Client: The binder covers one face of the target, a bacterial response regulator's CheY-like receiver domain. That face combines a greasy patch, made by strands, loops and the last helix, with a rim of charged side chains. The binder is a 92-residue minibinder of helices.
Target: MEDRTINILLVEDDEVDVMNVRRAFKKNQIANPLYIAENGLKALAMLRSQDGEPPVVPPKRRLILLDLNMPQMNGLEFLHELRADPQLKAIPVIVLTTSDEDRDKLEAYNLSVAGYILKPVTFSKFIEVVSALNKYWMLCEMP
Starting binder: SSRAERIIEKFAKAVMKEIDKMTALSEEERDALFISVMTGFILFALEGSDEIANALLAKLKKKAKETKDKEVKKRLKEIIKLLKEAVKEMKQ

Predicted complex (target, then binder):
Amino acid sequence: MEDRTINILLVEDDEVDVMNVRRAFKKNQIANPLYIAENGLKALAMLRSQDGEPPVVPPKRRLILLDLNMPQMNGLEFLHELRADPQLKAIPVIVLTTSDEDRDKLEAYNLSVAGYILKPVTFSKFIEVVSALNKYWMLCEMP
Amino acid sequence: SSRAERIIEKFAKAVMKEIDKMTALSEEERDALFISVMTGFILFALEGSDEIANALLAKLKKKAKETKDKEVKKRLKEIIKLLKEAVKEMKQ
């Protein structure tokens, strides 16, 4: 069996939210690699090759969970950079948002996302999505 | 629920069949498309929001309009049809 694991990058500056995601992965036996970036600049650095070294986040089957509100590069700026980069622009992104205003901003900037999850309810829904992706990914690979 | 799981499974298999025919896309691009479509549909199934379904439909329609490769465009149009049917089925 080939490795078809989805590599998850969580872009989140709140350590409590990071710990809640880690706990949810462990509780639900989610084996996907989870990479953590505390801001958009760190996230871009982890997604890109640097000094001839491969990216920290393996450059295949990537899914980003993005908090829009971060101090140095807010989530909209990160998403804009992501979509402008030919090597990164196809990566699916799920956005953590607290408001419909953030959704309107994403549409106004023509920034493509795979979906939205409302804070603070919502790490259980992200876990359900990851569990379902893992399940249905395997079903689609049957000979 | 069992019904929702059956609908998602049927949709996933049908979408993958269409994506597999997009030979002009790289394997990485095909994988990203599958993950993106399924993420959107699973979120719709969990929340029941027309807004989520409509946003996914709008993104697929834009991608089909922008795509130059005739086979990829054809398969994207089939995925749009499959999505509309799956959304309708989920709401029954």
What meets what, before anything is changed?

Consultant: Helix 2 of the binder does most of the work. Its F34 and I35 lie against the target's W137, with F34 also reaching C140 and I35 reaching I6, R61 and P92. Further along, T39, I42 and L43 meet a patch containing the target's I94, V129, A132 and L133. Binder helix 1 adds I8 and E9 against Y136 of the target, and binder E28 forms a salt bridge with the target's R62. The structures are computed, not measured, and each effect I report rests on an interface score from a structure prediction model. Whether any of these designs really binds is unknown.

Client: Step 1 is D31E/A32F, both in helix 2. D31 sits against the target's R61 and W137, and A32 against its A90. What happens?

Consultant: The pair is predicted to be strongly damaging, so the reference is still the starting design. The model no longer places either new side chain reliably against the target, so there are no contacts to compare. Perhaps the much bulkier phenylalanine doesn't fit where alanine did, but the two mutations aren't separated.

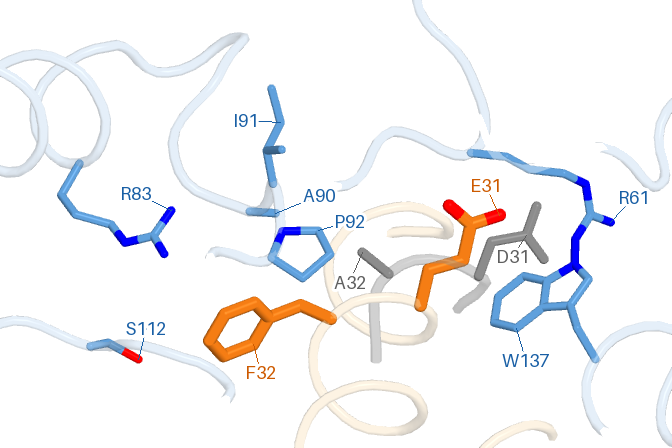
Close-up of D31E/A32F, with the old side chains gray, the new ones orange and target residues including R61, A90 and W137 blue. The close-ups each come from a single predicted structure, whose polar contacts are dashed; the text counts only contacts that most of the models share.

Client: Step 2 is T39S/I42M, in the middle of helix 2. T39 touches the target's I94 and V129, while I42 touches V129, A132 and L133. Does the patch accept them?

Consultant: Computed binding goes down, and the reference is unchanged. S39 keeps only faint contact with the target's I94, V129 and L133, and M42 holds V129 and A132 but loses L133. A likely reason is that serine offers less apolar surface than threonine to a greasy patch.

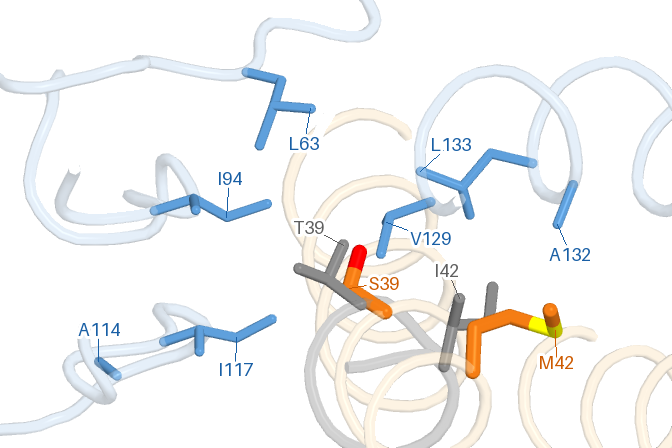
Close-up of T39S/I42M, with target residues including I94, V129, A132 and L133.

Client: Step 3 is L46G/E47R, at the far end of helix 2. L46 rests on the target's E128 and E47 on its K125. How does that rank?

Consultant: It ranks level with the reference, which stays in place. G46 has only a slight contact with the target's K125, and R47 has no lasting one, plausibly because arginine and lysine are both positive. This end of the helix seems to contribute little to the prediction.

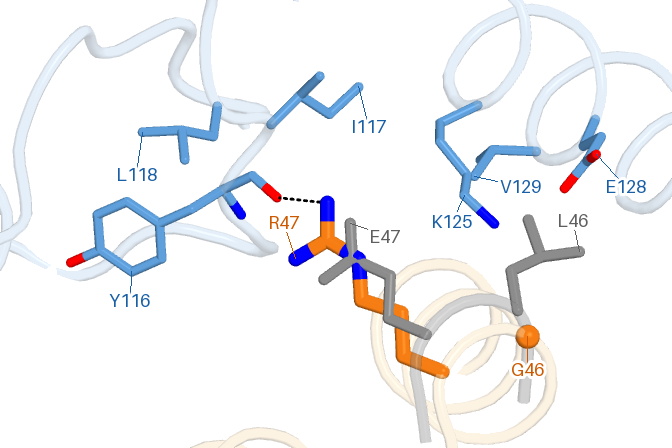
Close-up of L46G/E47R, with target residues including K125 and E128.

Client: Step 4 is E5L/I42L. E5, in helix 1, lightly brushes the target's K135 and Y136. I42, in helix 2, sits on V129, A132 and L133. Better or worse?

Consultant: Neither: the pair is predicted to be tolerated, and the reference doesn't change. L42 keeps all three of the target contacts I42 had, and L5 still grazes Y136. Leucine and isoleucine are similar in size and equally apolar, which probably explains why position 42 takes either.

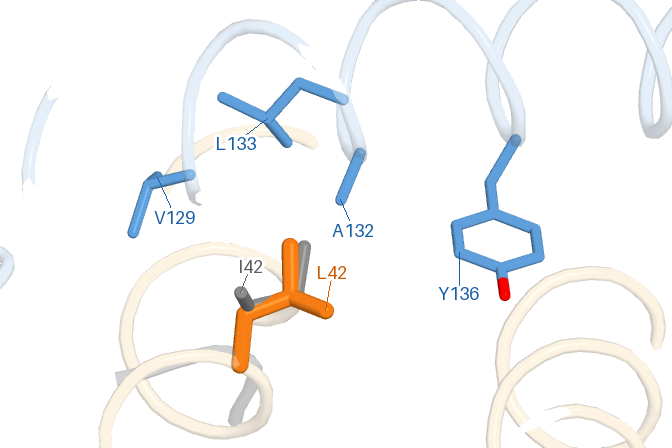
Close-up of I42L, with target residues V129, A132, L133 and Y136.

Client: Step 5 is G40K/K62R. G40 is in helix 2 and K62 in helix 3, and neither has a lasting contact with the target. Does adding a long charged side chain at 40 matter?

Consultant: Not noticeably. The double mutation ranks about even, and the reference is kept. K40 does gain a hydrogen bond to the target's backbone at V113 and A114 and lies against A114, while binder K59 picks up a hydrogen bond to S112. R62 still touches nothing. The new contacts don't show up in the ranking, and nothing in them says why.

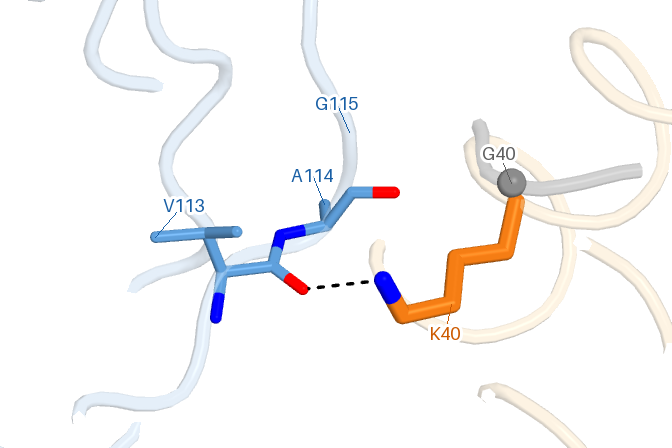
Close-up of G40K, with target residues V113, A114 and G115.

Client: Step 6 is S36A/K62S. S36, in helix 2, lightly meets the target's P92 and A114, and K62 in helix 3 remains without a partner. What is the verdict?

Consultant: Again tolerated, with no real change in rank and the same reference. A36 now sits against the target's Y116, and S62 contacts nothing. Serine and alanine are both small, so the modest effect is unsurprising.

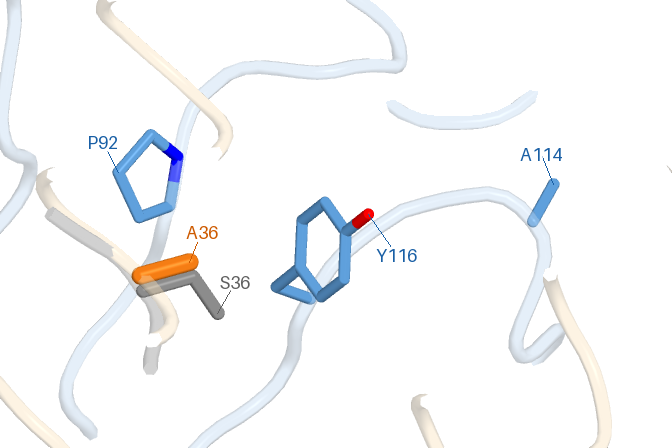
Close-up of S36A, with target residues P92, A114 and Y116.

Client: Step 7 is T23K/E51R. T23 lies in the loop between helices 1 and 2, E51 in helix 3, and neither has a steady target contact. What does the prediction say?

Consultant: The pair is predicted to be advantageous, and the design carrying both becomes the reference. K23 still touches nothing. R51 forms a salt bridge with the target's D104 and lies against R103, whose like charge is a drawback. Binder K13 also gains contact with C140. Opposite charges meeting at D104 are the likeliest source of the gain, though the two mutations aren't tested apart.

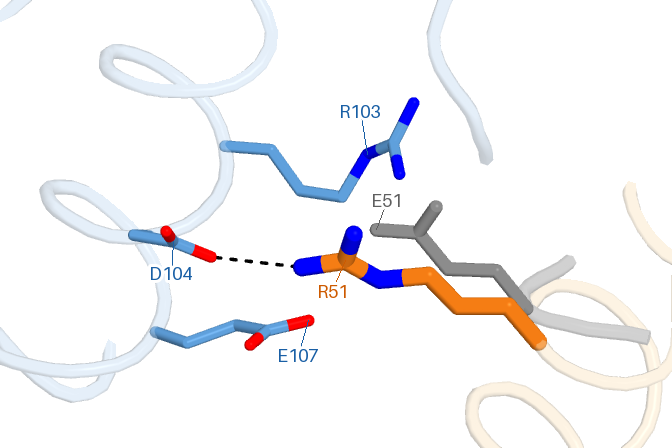
Close-up of E51R, with target residues R103, D104 and E107.

Client: Step 8 is F34M/I35Y on that new reference. F34 covers the target's W137 and C140, and I35 covers I6, R61, P92 and W137. Can they be swapped?

Consultant: This ranks far worse, so the reference holds. Yet both new side chains keep the old contacts, and Y35 adds a hydrogen bond to the target's backbone at R62. The losses are nearby: binder E28 drops its salt bridge with R62, A32 leaves A90 and K13 leaves C140. Tyrosine's extra size may disturb these neighbors, but that is only an inference.

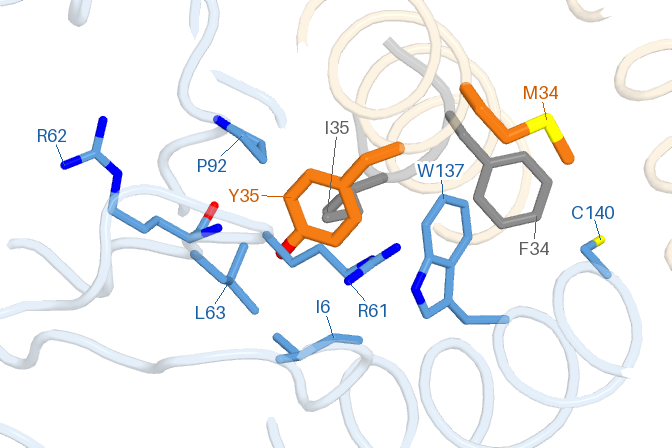
Close-up of F34M/I35Y, with target residues including I6, R61, R62, P92, W137 and C140.

Client: Step 9 is D31M/F34Y. D31 touches the target's R61 and W137, F34 its W137 and C140. Does keeping an aromatic ring at 34 help?

Consultant: Not enough in this pairing: it ranks worse, and the reference stays. M31 and Y34 retain the old target contacts, and Y34 adds a hydrogen bond to the backbone of Y136, while binder K13 loses C140. One plausible cost is charge, since methionine can't offer R61 the negative group that aspartate does.

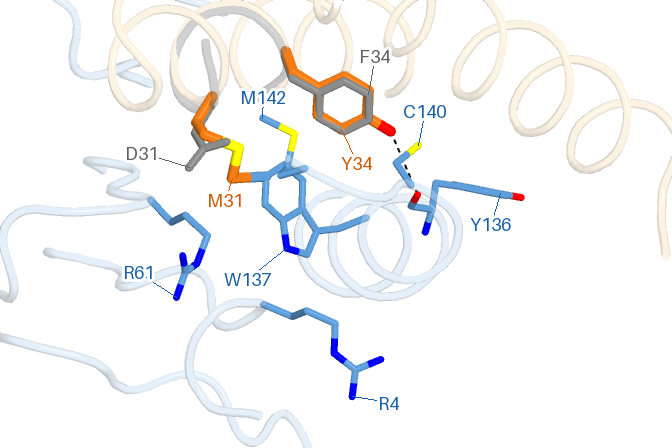
Close-up of D31M/F34Y, with target residues including R61, Y136, W137 and C140.

Client: Step 10 is I8L/T39V. I8, in helix 1, rests on the target's Y136. T39, in helix 2, now meets I94 and A114. What changes?

Consultant: Computed binding goes up, and the reference now carries I8L/T39V as well as T23K/E51R. L8 stays on the target's Y136. V39 keeps I94 and A114 and adds V129 and L133. Valine is fully apolar where threonine has a hydroxyl, which suits this greasy patch, although I8L may share the credit.

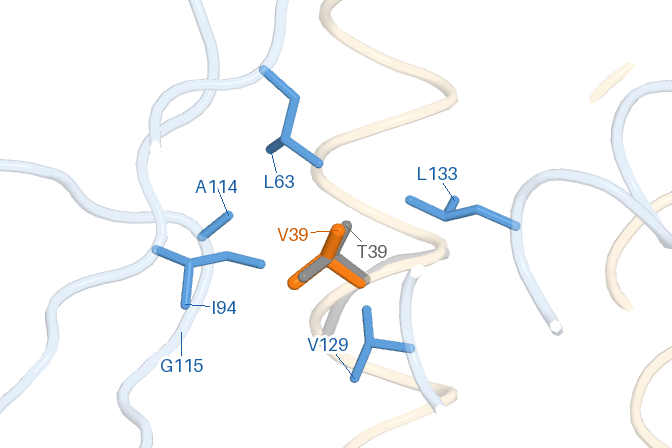
Close-up of T39V, with target residues including I94, A114, V129 and L133.

Client: Step 11 is M16R/E47L. M16, in helix 1, lies on the target's C140. E47, in helix 2, has a salt bridge with K125. Does losing that charge pair hurt?

Consultant: Apparently not. The double mutation is predicted to be tolerated, and the reference is retained. R16 still lies against the target's C140 and L47 against K125, though binder L43 lets go of K125. Long side chains with an apolar stretch can probably hold these contacts whatever their charge.

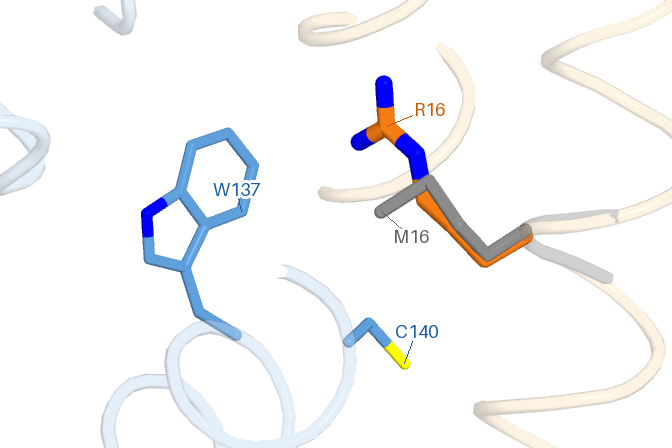
Close-up of M16R, with target residues W137 and C140.

Client: Step 12 is A12L/M38Q. A12 in helix 1 and M38 in helix 2 both touch the target's Y136. How do they fare?

Consultant: They rank worse, and the reference stands. L12 remains on the target's Y136, but Q38 moves off it to L133, and binder V39 loses V129. Replacing apolar methionine with polar glutamine beside an aromatic ring is a reasonable suspect, with A12L not excluded.

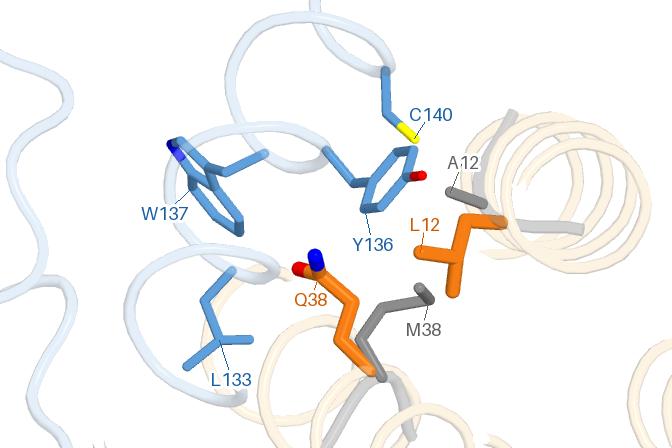
Close-up of A12L/M38Q, with target residues including L133 and Y136.

Client: Step 13 is L8F/R51E. L8 rests on the target's Y136. R51 lies near R103 and has salt bridges with D104 and E107. What does reversing that charge do?

Consultant: Surprisingly little: the pair ranks level, and the reference remains. F8 keeps the target's Y136, E51 loses every contact, and binder A12 comes away from Y136. Glutamate would be expected to sit poorly near D104 and E107, so either R51 matters less than it looks or L8F compensates. The contacts can't decide.

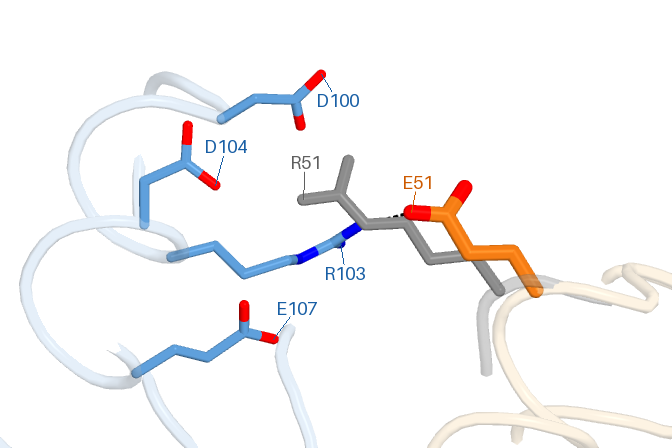
Close-up of R51E, with target residues D100, R103, D104 and E107.

Client: Step 14 is A32V/L43F, both in helix 2. A32 touches the target's A90, and L43 touches G115, K125 and V129. Is there room for more bulk?

Consultant: The prediction suggests not, since the pair ranks worse and the reference is unaltered. V32 still meets the target's A90. F43 keeps G115 and V129, swaps K125 for I94 and I117, and so has no shortage of apolar partners. The contacts don't account for the drop; crowding by the larger side chains is a guess.

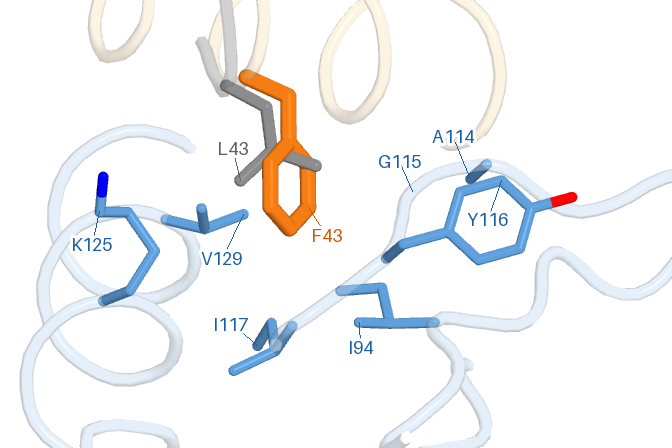
Close-up of L43F, with target residues including I94, G115, I117, K125 and V129.

Client: Step 15 is D31L/F34V. D31 meets the target's R61 and W137, and F34 its W137 and C140. What follows?

Consultant: This one is predicted to be severely damaging, and the reference isn't replaced. L31 holds both target residues, but V34 reaches only W137 and loses C140. Binder E9 also leaves L139, while E5's backbone gains a hydrogen bond to Y136. Valine is much smaller than phenylalanine and probably covers less of this area, while the lost charge at 31 may add to the cost.

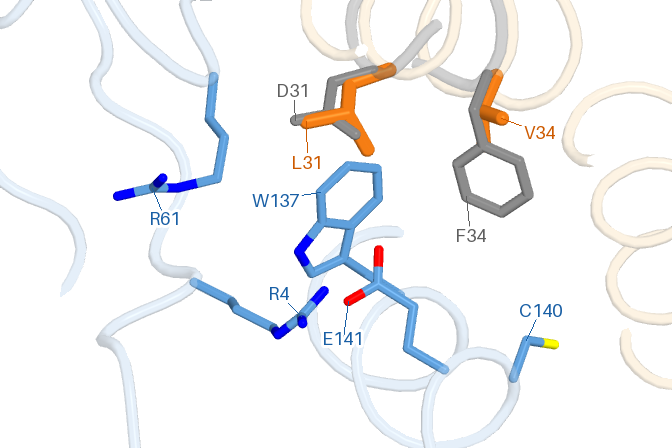
Close-up of D31L/F34V, with target residues including R61, W137 and C140.

Client: Step 16 is E9Y/V39S. E9, in helix 1, contacts the target's Y136 and L139. V39 contacts I94, A114, V129 and L133. Where does that land?

Consultant: Far below the reference, which is kept. Y9 holds both of its target contacts, whereas S39 retains only I94. Binder F34 also loses C140 and L43 loses K125, while K59 gains S112. The likely reason is a small polar side chain in an apolar patch, with E9Y's share unknown.

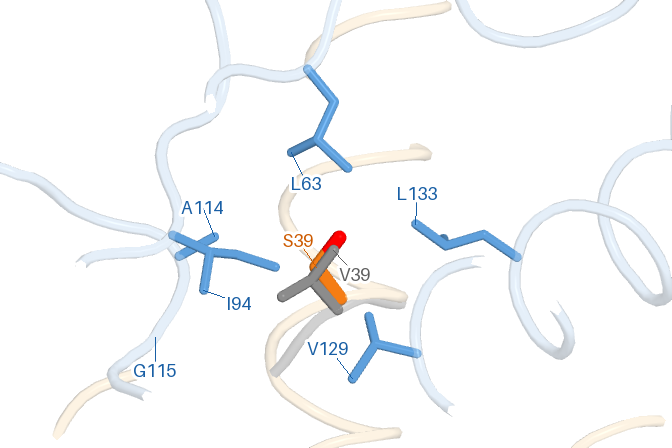
Close-up of V39S, with target residues including I94, A114, V129 and L133.

Client: Step 17 is E27Y/K59T. E27, in helix 2, forms a salt bridge with the target's R4. K59, in helix 3, has a hydrogen bond to the backbone of V113. Are these dispensable?

Consultant: Not as a pair: computed binding goes down, and the reference stays. Y27 finds no lasting partner, and T59 only grazes the target's G115 and Y116. Some binder contacts shift too, with V39 leaving A114 and A12 leaving Y136. Losing the charge opposite R4 and the reach of lysine fits the result.

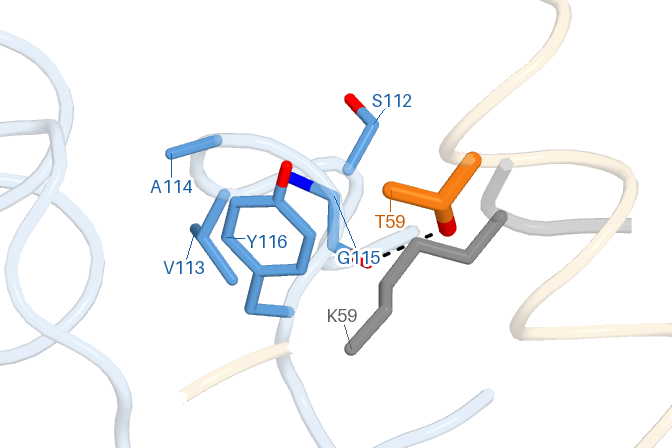
Close-up of K59T, with target residues including V113, G115 and Y116.

Client: Step 18 is E28Y/G40N, in helix 2. E28 has a salt bridge with the target's R62, and G40 lightly touches A114. What is predicted?

Consultant: The pair ranks worse, leaving the reference as it was. Y28 makes hydrogen bonds to the target's backbone at Q87 and A90 and lies on A90 and I91, and N40 meets I117. Against that, the salt bridge to R62 is gone, and so is K59's hydrogen bond to V113. The lost charge pair may outweigh the new contacts.

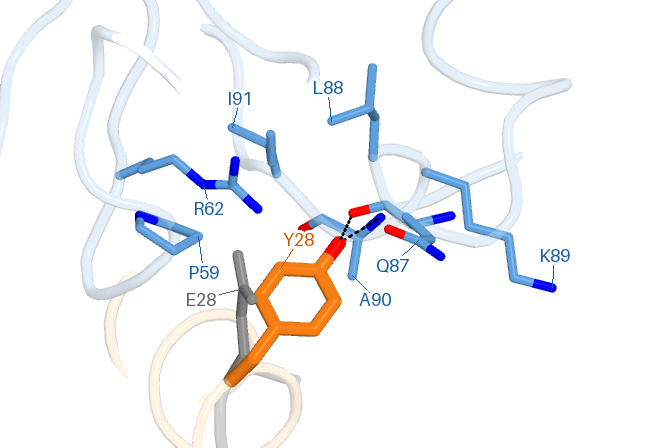
Close-up of E28Y, with target residues including R62, Q87, A90 and I91.

Client: Which design comes out on top overall?

Consultant: The reference from step 10, which is the starting design plus T23K/E51R and I8L/T39V. It is predicted to rank far better than the start, with a confidently modelled interface.
Final binder: SSRAERILEKFAKAVMKEIDKMKALSEEERDALFISVMVGFILFALEGSDRIANALLAKLKKKAKETKDKEVKKRLKEIIKLLKEAVKEMKQ

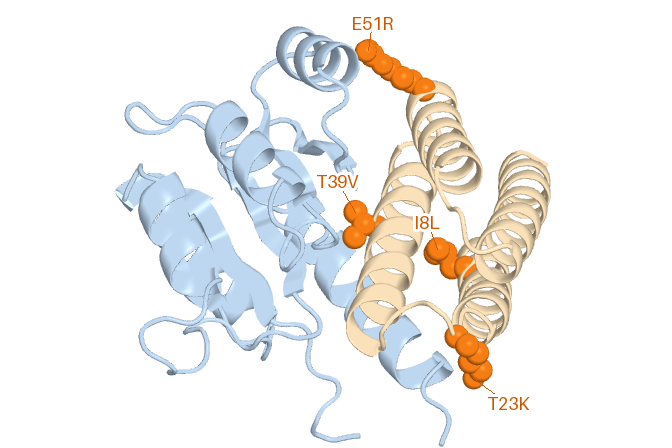
The whole final complex, target pale blue and binder pale orange, with the side chains that differ from the start as orange spheres.

Client: So what does this target ask of a binder?

Consultant: The predictions favor a largely apolar helix 2 with charges at its edges. Against the target's W137 and C140, they favor phenylalanine at 34: methionine, tyrosine and valine all came in pairs that rank lower. I35 belongs to the same area, though its only replacement came with F34M. Aspartate suits 31, beside R61, since glutamate, methionine and leucine all appeared in losing pairs.

In the patch around I94, V129 and L133, position 39 favors valine, and serine there accompanied a drop both times. Position 42 accepts isoleucine or leucine. Leucine at 43, methionine at 38 and a small alanine at 32 are the safer choices, each with the doubt that comes from paired mutations.

At the rim, it seems wise to keep E27 facing R4, E28 facing R62 and K59 near V113. R51 suits the acidic D104 and E107, but its value is uncertain, because R51E alongside L8F costs nothing visible. Positions 5, 16, 36, 46, 47 and 62 tolerate the changes tried, so they offer freedom for other needs. What to avoid is polarity in the greasy patch, extra bulk at 32, and giving up the charges that face R4, R61 and R62. A new contact is no guarantee either: several mutations gain hydrogen bonds and still rank no better.